# Editing a minibinder against beta-lactamase

The target is a Pasteurellaceae protein annotated as a beta-lactamase.

Target sequence: MNLKKSILIALLSFGIVQSTLAETDTERFNRALQFIKQQNYSDAFPLFKQLAEQGDANAQHNLGLMYEYGDGITQNDQQAVYWYTKAAEQGYANAQNNLGLMYTDGGKGITQNYKQAVYWYTKAAEQGYANAQYNLGVMYANGQGVQRNVSKAKQYYRLACDNGLNIGCQTYAKLDKKGIK

Starting binder sequence: MYISARFNPADFGSRLGADEASGLRFRVRLNLDDGTLILSRAGPYDDDDDDDDDGDDYEIQLSADEVDELRAMSDDELFEFFLDAAVEVALR

The two are predicted to dock like this:
């Protein structure tokens, strides 16, 4: 009786508890977000890294943010671009916009490239992402990576405005007041 | 002409305590041709149910004289100017 009970307790403790405590990918993601809300970036980082390596586009975008801002890991623009690119290639509009910003600004180990910025902003803008519509408008207004076209910039600012971005509305109104068609 | 800078929580250490600086992420963009200064607070981390409304951008219209002062600044002076502008927005 004593030996059988000890074996049963060990099997239950080791096998069943581990099986019933298995964390889903969704639960792991939400736990990482809870660590972010607590400003516990060092505990959030390994969870997002695991999910990003498995191909989760949202985790890849969030890992890119952690590298861009140095949250729970040493700040690194090259790693931020790497993970944003992974998420952007999966069609994640937030990452496409942030990748466009990285190429607009340049960084340590990231050569400024307005044509790449326009490419990624265009992808996000086509999905209706208001920040990318605004940023693409800025590229057209300044002729950065595209031939300068203030009328096309005005159209993109209107799209951003219509999608809820207040600065899009303000910039559109400035150009409209100046008589830009 | 287009100038930009990014500010991470560590950059605020000379102006704000660690708790006040925590989570502050700014992108500052200046169009020297029209004097438009834009401060964008980076949005929160995405979740499964998040919308894509990233919070407020703040636009400041600079005068021609203010733009001329900025053109004359060193890179370090510009960094400090943009950092001070970001702190003013963050304390609202």
């Amino acid at each position: 009786m004593n030996l059988k009970k000890s074996i049963l307790i060990a099997l239950l403790s080791f096998g069943i508890v581990q099986s019933t405590l298995a964390e889903t990918d969704t639960e792991r993601f939400n736990r990482a977000l809870q660590f972010i809300k607590q400003q516990n970036y060092s505990d959030a980082f390994p969870l997002f890294k695991q999910l990003a390596e498995q191909g989760d586009a949202n985790a890849q975008h969030n890992l890119g943010l952690m590298y861009e801002y140095g949250d729970g890991i040493t700040q690194n623009d090259q790693q931020a671009v790497y993970w944003y690119t992974k998420a952007a290639e999966q069609g994640y509009a937030n990452a496409q916009n942030n990748l466009g910003l990285m190429y607009t600004d340049g960084g340590k180990g990231i050569t400024q490239n307005y044509k790449q910025a326009v490419y990624w902003y265009t992808k996000a803008a086509e999905q209706g992402y208001a920040n990318a519509q605004y940023n693409l408008g800025v590229m057209y207004a300044n002729g950065q990576g595209v031939q300068r076209n203030v009328s096309k910039a005005k159209q993109y600012y209107r799209l951003a405005c219509d999608n809820g971005l207040n600065i899009g509305c303000q910039t559109y109104a400035k150009l409209d007041k100046k008589g830009i068609k | 002409m287009y100038i930009s800078a990014r500010f991470n929580p560590a950059d605020f250490g000379s102006r704000l305590g660690a708790d006040e600086a925590s989570g502050l992420r700014f992108r500052v963009r200046l169009n020297l041709d029209d004097g438009t200064l834009i401060l964008s607070r980076a949005g929160p981390y995405d979740d499964d149910d998040d919308d894509d409304d990233d919070g407020d951008d703040y636009e400041i219209q600079l005068s021609a004289d203010e733009v001329d002062e900025l053109r004359a600044m060193s890179d370090d002076e510009l960094f400090e100017f943009f950092l001070d502008a970001a702190v003013e927005v963050a304390l609202r």

All structures and binding outcomes here are computed predictions, not experimental measurements.

1. The first edit, binder arginine 6 to leucine in strand 1, gives a poorer predicted binder than its parent, the starting design. Arg6 forms salt bridges with target Glu68 and Asp77 and rests against target Met102. With leucine, the binder cannot be placed reliably on the target. A short, uncharged side chain probably leaves this acidic patch without a partner. The edit is dropped, and the parent, always the best design so far, stays the same.

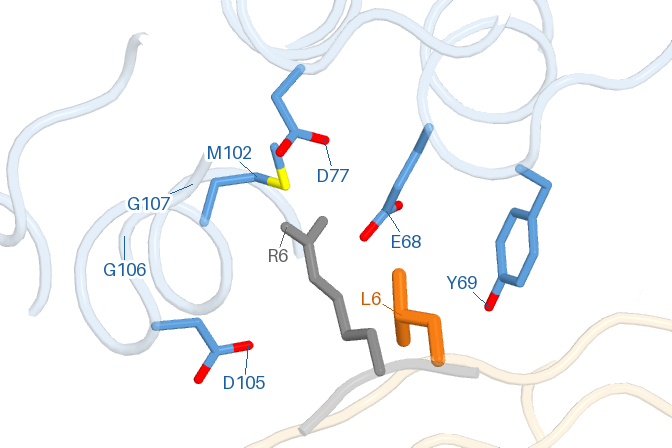
Arginine 6 to leucine, with the old side chain in gray, the new one in orange and target residues, including Glu68, Asp77 and Met102, in blue. These views use one predicted model apiece and draw its polar contacts as dashes; the discussion ignores those that don't recur across predictions.

2. Changing tyrosine 58 to arginine in strand 4 makes a poorer predicted binder, so tyrosine stays. Binder Tyr58 has no persistent contact with the target, yet the edited design has no dependable bound position. The contacts do not explain this, though the ring may support the binder's own fold.

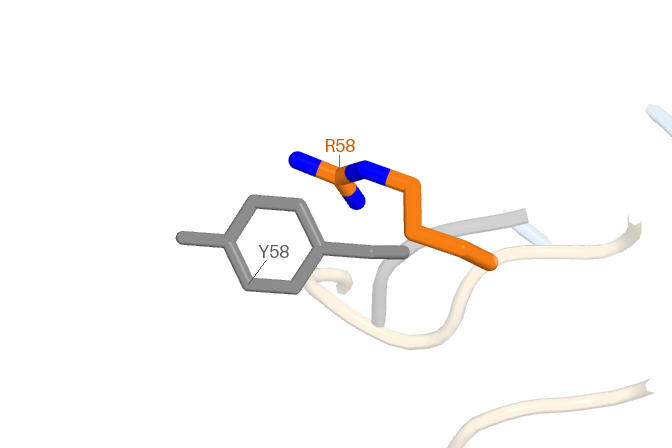
Tyrosine 58 to arginine, with no target residue near enough to be drawn.

3. With isoleucine 38 to tryptophan in strand 3, the design is a poorer predicted binder and is set aside. Ile38 lies against target Tyr134 and Ile167, whereas the tryptophan version yields no trustworthy complex. Both side chains are hydrophobic, so the large, rigid indole may simply be the wrong shape for the space.

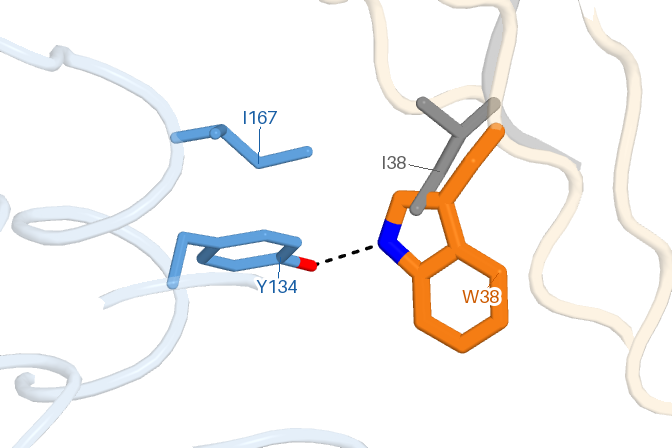
Isoleucine 38 to tryptophan, beside target Tyr134 and Ile167.

4. Aspartate 48 to proline, in the binder's long acidic loop, produces a better predicted binder, which becomes the parent. Asp48 only grazes target Asn30, and Pro48 is just as lightly in touch with target Phe29. Such faint contacts explain little. Proline restricts the backbone and may steady the loop, or shedding a charge may ease repulsion within the run of aspartates.

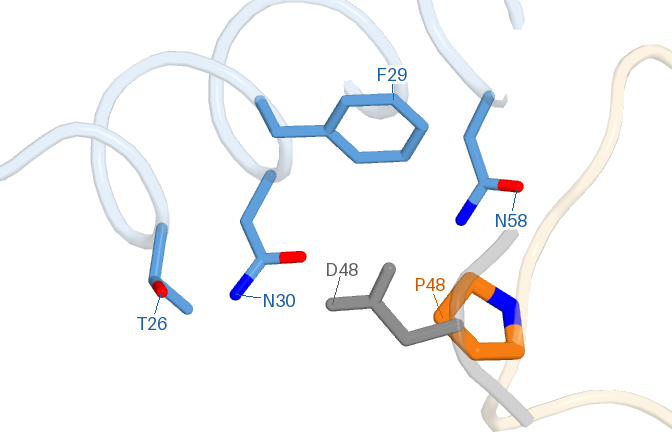
Aspartate 48 to proline, near target Thr26, Phe29, Asn30 and Asn58.

5. This design combines arginine 25 to glutamine and aspartate 47 to asparagine, both in loops, with glutamate 59 to asparagine in strand 4. It is a far poorer predicted binder, and none of the edits is kept. In the parent, Arg25 leans on target Tyr69 and pairs with target Asp71, while Asp47 touches target Leu33. Binder Glu59 lies against target Ile167 and forms a salt bridge with target Lys174. The new complex is too uncertain to interpret. Neutral amides cannot preserve those salt bridges, which is a plausible cause, but no single edit can be blamed.

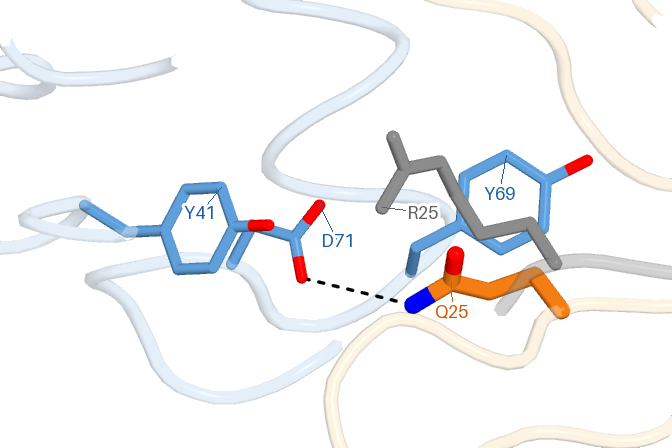
Arginine 25 to glutamine, with target Tyr41, Tyr69 and Asp71.

6. Editing aspartate 57 to serine in strand 4 yields a better predicted binder, and serine is carried forward. Asp57 hardly reaches target Ile167, while Ser57 settles against it. A carboxylate is costly to shield from water, so a neutral residue probably suits this hydrophobic neighbour better. Elsewhere, binder Arg27 gains close contact with target Asp105, and binder Asp54 with target Tyr129. Binder Ile38 leaves target Ile167, and binder Gln61 loses its hydrogen bond to target Lys174.

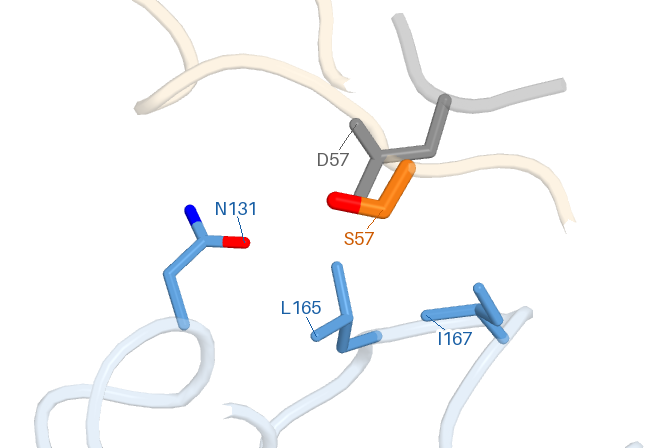
Aspartate 57 to serine, facing target Asn131, Leu165 and Ile167.

7. Serine 22 to glutamate, a loop edit, leaves predicted binding about the same, and the parent is retained. Ser22 hydrogen-bonds to target Gln39, whereas Glu22 simply lies against it. Swapping one contact for the other has no clear effect, suggesting that this hydrogen bond contributes little.

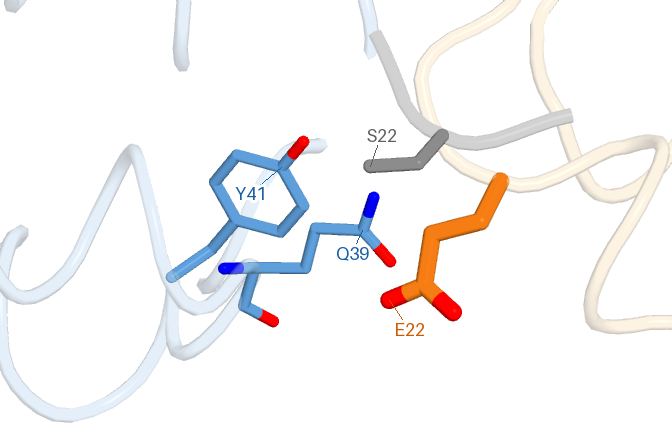
Serine 22 to glutamate, near target Gln39 and Tyr41.

8. The loop edit arginine 25 to asparagine gives a poorer predicted binder and is discarded. Arg25 engages the target through a hydrogen bond to Tyr41, packing against Tyr69 and a salt bridge with Asp71. Asn25 still touches Tyr69, but it loses Tyr41 and offers Asp71 only a neutral hydrogen bond. Arginine's reach and charge both seem useful here. Other packing shifts too: binder Arg6 meets target Tyr69, while binder Arg27, Ile38 and Asp54 lose packing against target Asp105, Tyr134 and Tyr129, respectively.

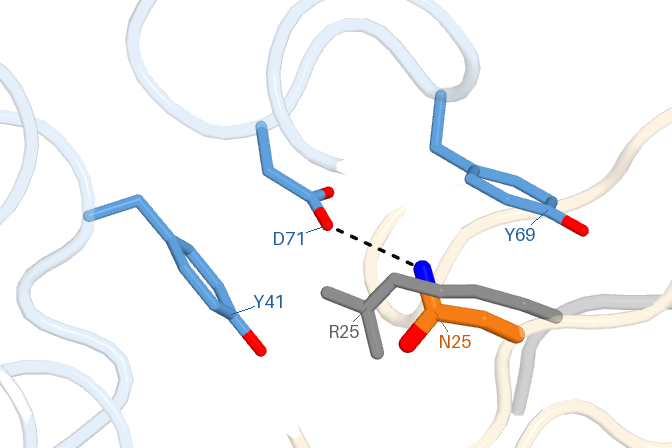
Arginine 25 to asparagine, with target Tyr41, Tyr69 and Asp71.

9. Changing serine 57 to isoleucine in strand 4 makes a far better predicted binder, the new parent. Ser57 touches only Ile167 on the target, whereas Ile57 nestles among target Asn131, Tyr134, Leu165 and Ile167. The branched hydrocarbon probably covers a largely nonpolar patch that serine is too small and polar to fill. Its neighbours adjust as well. Binder Ile38 reaches target Val138, the backbone of binder Gly55 hydrogen-bonds to target Asn131, and binder Glu59 trades a hydrogen bond with target Thr171 for one with Tyr134.

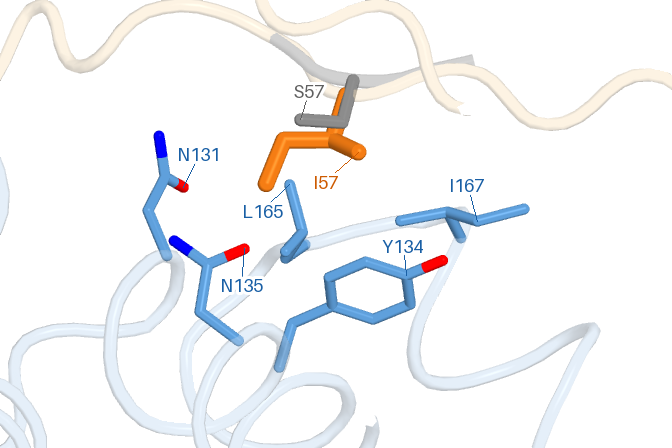
Serine 57 to isoleucine, among target Asn131, Tyr134, Asn135, Leu165 and Ile167.

10. Aspartate 50 to glycine and aspartate 52 to serine in the acidic loop come together with glutamate 69 to arginine in helix 2. The result is a better predicted binder, and all three edits are kept. None of the old residues holds a lasting target contact, and among the new ones only Gly50 brushes the target, at Asn58 and Tyr92. The gains appear elsewhere: binder Tyr2 packs against target Thr104 and Tyr114, and the backbone of binder Pro48 hydrogen-bonds to target Asn58, although binder Asp47 leaves target Leu33. Reduced negative charge or a more pliable loop may help the binder seat itself, but the edits' contributions cannot be separated.

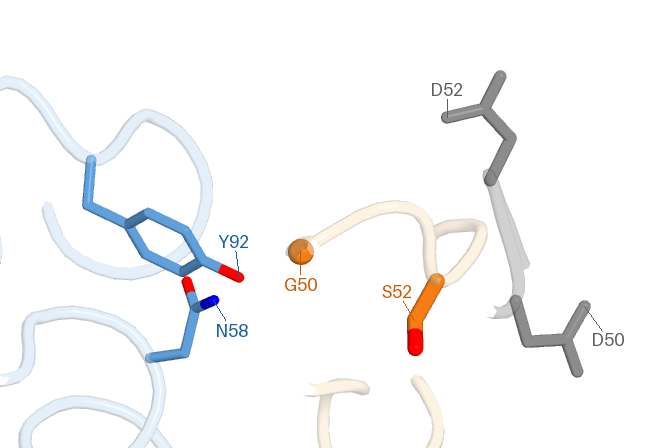
Aspartate 52 to serine and aspartate 50 to glycine, with target Asn58 and Tyr92 and the old binder overlaid on the new pose.

11. With aspartate 46 to glycine in the same loop, the design is about as good a predicted binder as the parent, which stays. Asp46 packs against and hydrogen-bonds to target His61 and Tyr92, and its backbone bonds to target Asn62. Gly46 keeps only the backbone bond. Further along the loop, binder Ser52 gains a hydrogen bond to target Asn94, and binder Asp54 gains bonds to target Asn97 and, through its backbone, Tyr129 while leaving Asn131. This rearrangement may compensate for the missing side chain.

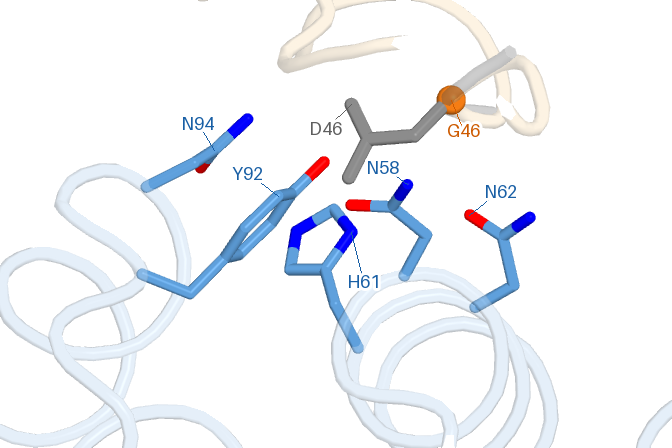
Aspartate 46 to glycine, with target Asn58, His61, Asn62, Tyr92 and Asn94.

12. Aspartate 56 to glycine, just before strand 4, results in a poorer predicted binder and is not kept. Neither residue contacts the target consistently, so any explanation is indirect. Binder Asp46 loses its hydrogen bonds to target His61, Asn62 and Tyr92, while the backbone of binder Tyr45 bonds to Asn62 and binder Pro48 meets Tyr92. Glycine may loosen the junction between loop and strand, though the contacts do not establish this.

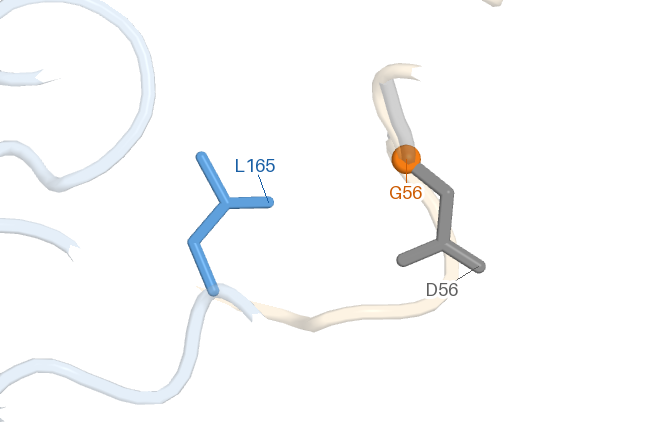
Aspartate 56 to glycine, near target Leu165.

13. This design joins isoleucine 38 to histidine in strand 3 with the loop edits glycine 43 to proline and aspartate 54 to alanine. Predicted binding is essentially unchanged, so the parent stands. His38 only skims target Tyr134 and Val138, where Ile38 packs. Ala54 likewise only skims target Tyr129 and Asn131, giving up Asp54's packing and its hydrogen bond to Tyr129. In contrast, Pro43 sits against target His61, Asn94 and Asn98, whereas Gly43 scarcely meets target Leu65. Contacts also come and go elsewhere. Gains and losses may cancel, so the individual edits need not be neutral.

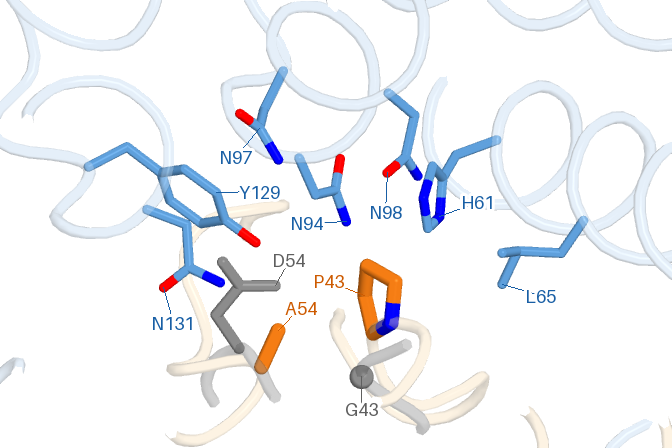
Glycine 43 to proline and aspartate 54 to alanine, with target residues including His61, Asn94, Asn98, Tyr129 and Asn131.

14. Tyrosine 2 to arginine in strand 1, arginine 25 to glutamine in a loop and arginine 29 to lysine in strand 2 together make a far poorer predicted binder, and all are dropped. Tyr2 lies against target Thr104, Tyr114 and Gln144 and hydrogen-bonds to Gln144, while Arg2 finds no stable partner. Gln25 loses the bond to target Tyr41 and reduces the salt bridge with target Asp71 to a hydrogen bond. Lys29 exchanges Arg29's hydrogen bond to target Asn135 for a salt bridge with target Asp105. The losses at position 25 resemble those in design 8 and probably contribute, but each edit's share is unknown.

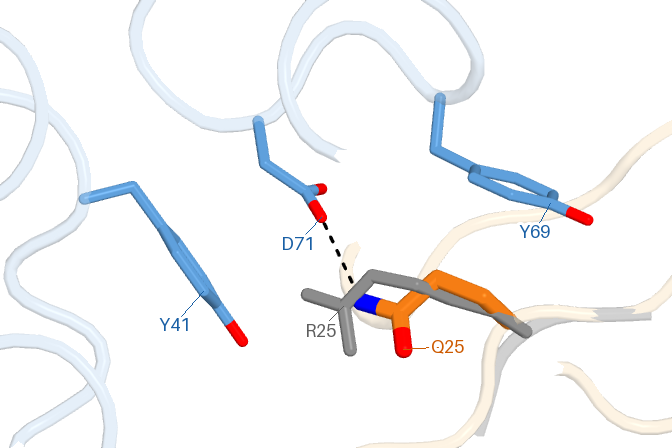
Arginine 25 to glutamine, beside target Tyr41, Tyr69 and Asp71.

15. Glutamate 59 to lysine reverses a charge in strand 4 and gives a poorer predicted binder, so glutamate remains. Both side chains lie against target Ile167, but only Glu59 hydrogen-bonds to target Tyr134. Lysine cannot accept a bond from that tyrosine's hydroxyl, which may account for the result. Binder Ile38 also loses Tyr134 and binder Pro48 loses its backbone bond to target Asn58, although binder Asp47 regains target Leu33.

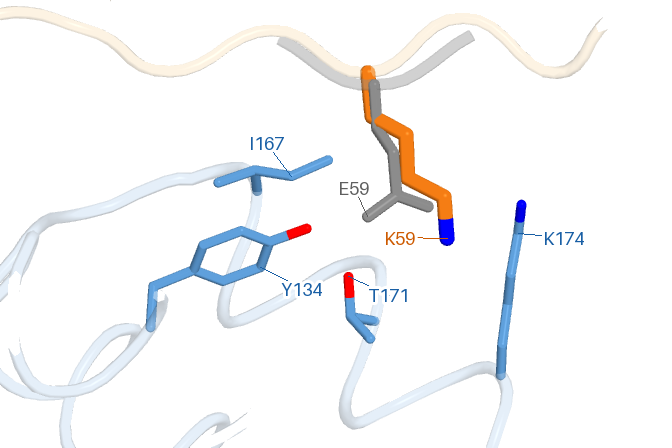
Glutamate 59 to lysine, with target Tyr134, Ile167, Thr171 and Lys174.

16. After isoleucine 57 to asparagine in strand 4, the design is a far poorer predicted binder, and the parent is kept. Ile57 packs against target Asn131, Tyr134 and Ile167. Asn57 still touches the latter two and hydrogen-bonds to Asn131. Because the side chains are similar in size, the likely problem is a polar amide against a nonpolar surface, a cost that the new bond does not repay. Farther away, binder Tyr2 loses target Gln144 and binder Ala42 loses target Tyr69.

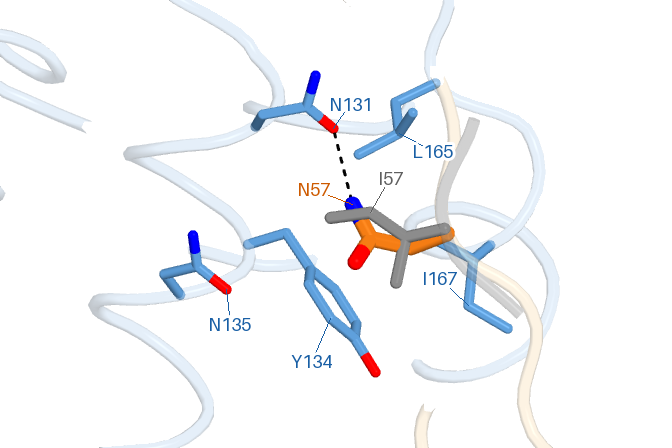
Isoleucine 57 to asparagine, among target Asn131, Tyr134, Asn135, Leu165 and Ile167.

The best design overall is design 10, a far better predicted binder than the start, with a confidently modelled interface. It carries aspartate 48 to proline, aspartate 50 to glycine, aspartate 52 to serine, aspartate 57 to isoleucine (by way of serine) and glutamate 69 to arginine.

Final binder sequence: MYISARFNPADFGSRLGADEASGLRFRVRLNLDDGTLILSRAGPYDDPDGDSDDGDIYEIQLSADEVDRLRAMSDDELFEFFLDAAVEVALR

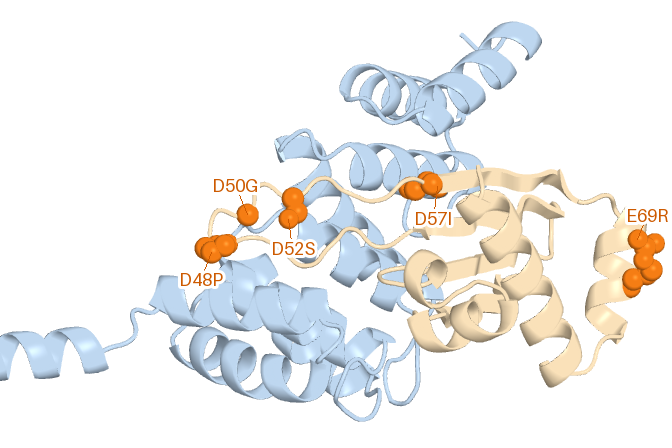
The whole final complex, with the target in pale blue, the binder in pale orange and the side chains that differ from the start as orange spheres.

Against this target, the predictions most clearly favor a hydrophobic side chain at binder position 57, facing target Tyr134 and Ile167. Isoleucine is preferred there to serine, aspartate or asparagine. Nearby, they favor isoleucine over bulky tryptophan at binder position 38, and glutamate, a hydrogen-bond acceptor, over lysine at 59.

They also favor long, positive side chains opposite the target's acids: binder Arg6 for target Glu68 and Asp77, and binder Arg25 for target Asp71. In the final model, binder Arg27 bridges target Glu68 and Asp105, binder Tyr45 covers target Ile36, Leu65 and Met66, and binder Tyr2 meets target Thr104, Tyr114 and Gln144, although no edit isolates the contribution of these three residues.

In the binder's acidic loop, the predictions favor proline at 48, and glycine at 50 with serine at 52 when accompanied by Arg69 in helix 2. They do not favor removing acids indiscriminately. The edits they argue against are polar residues at 57, neutral replacements for Arg6 or Arg25, charge reversal at 59, and glycine at 56 or arginine at 58, two binder positions that appear to matter even without a lasting hold on the target.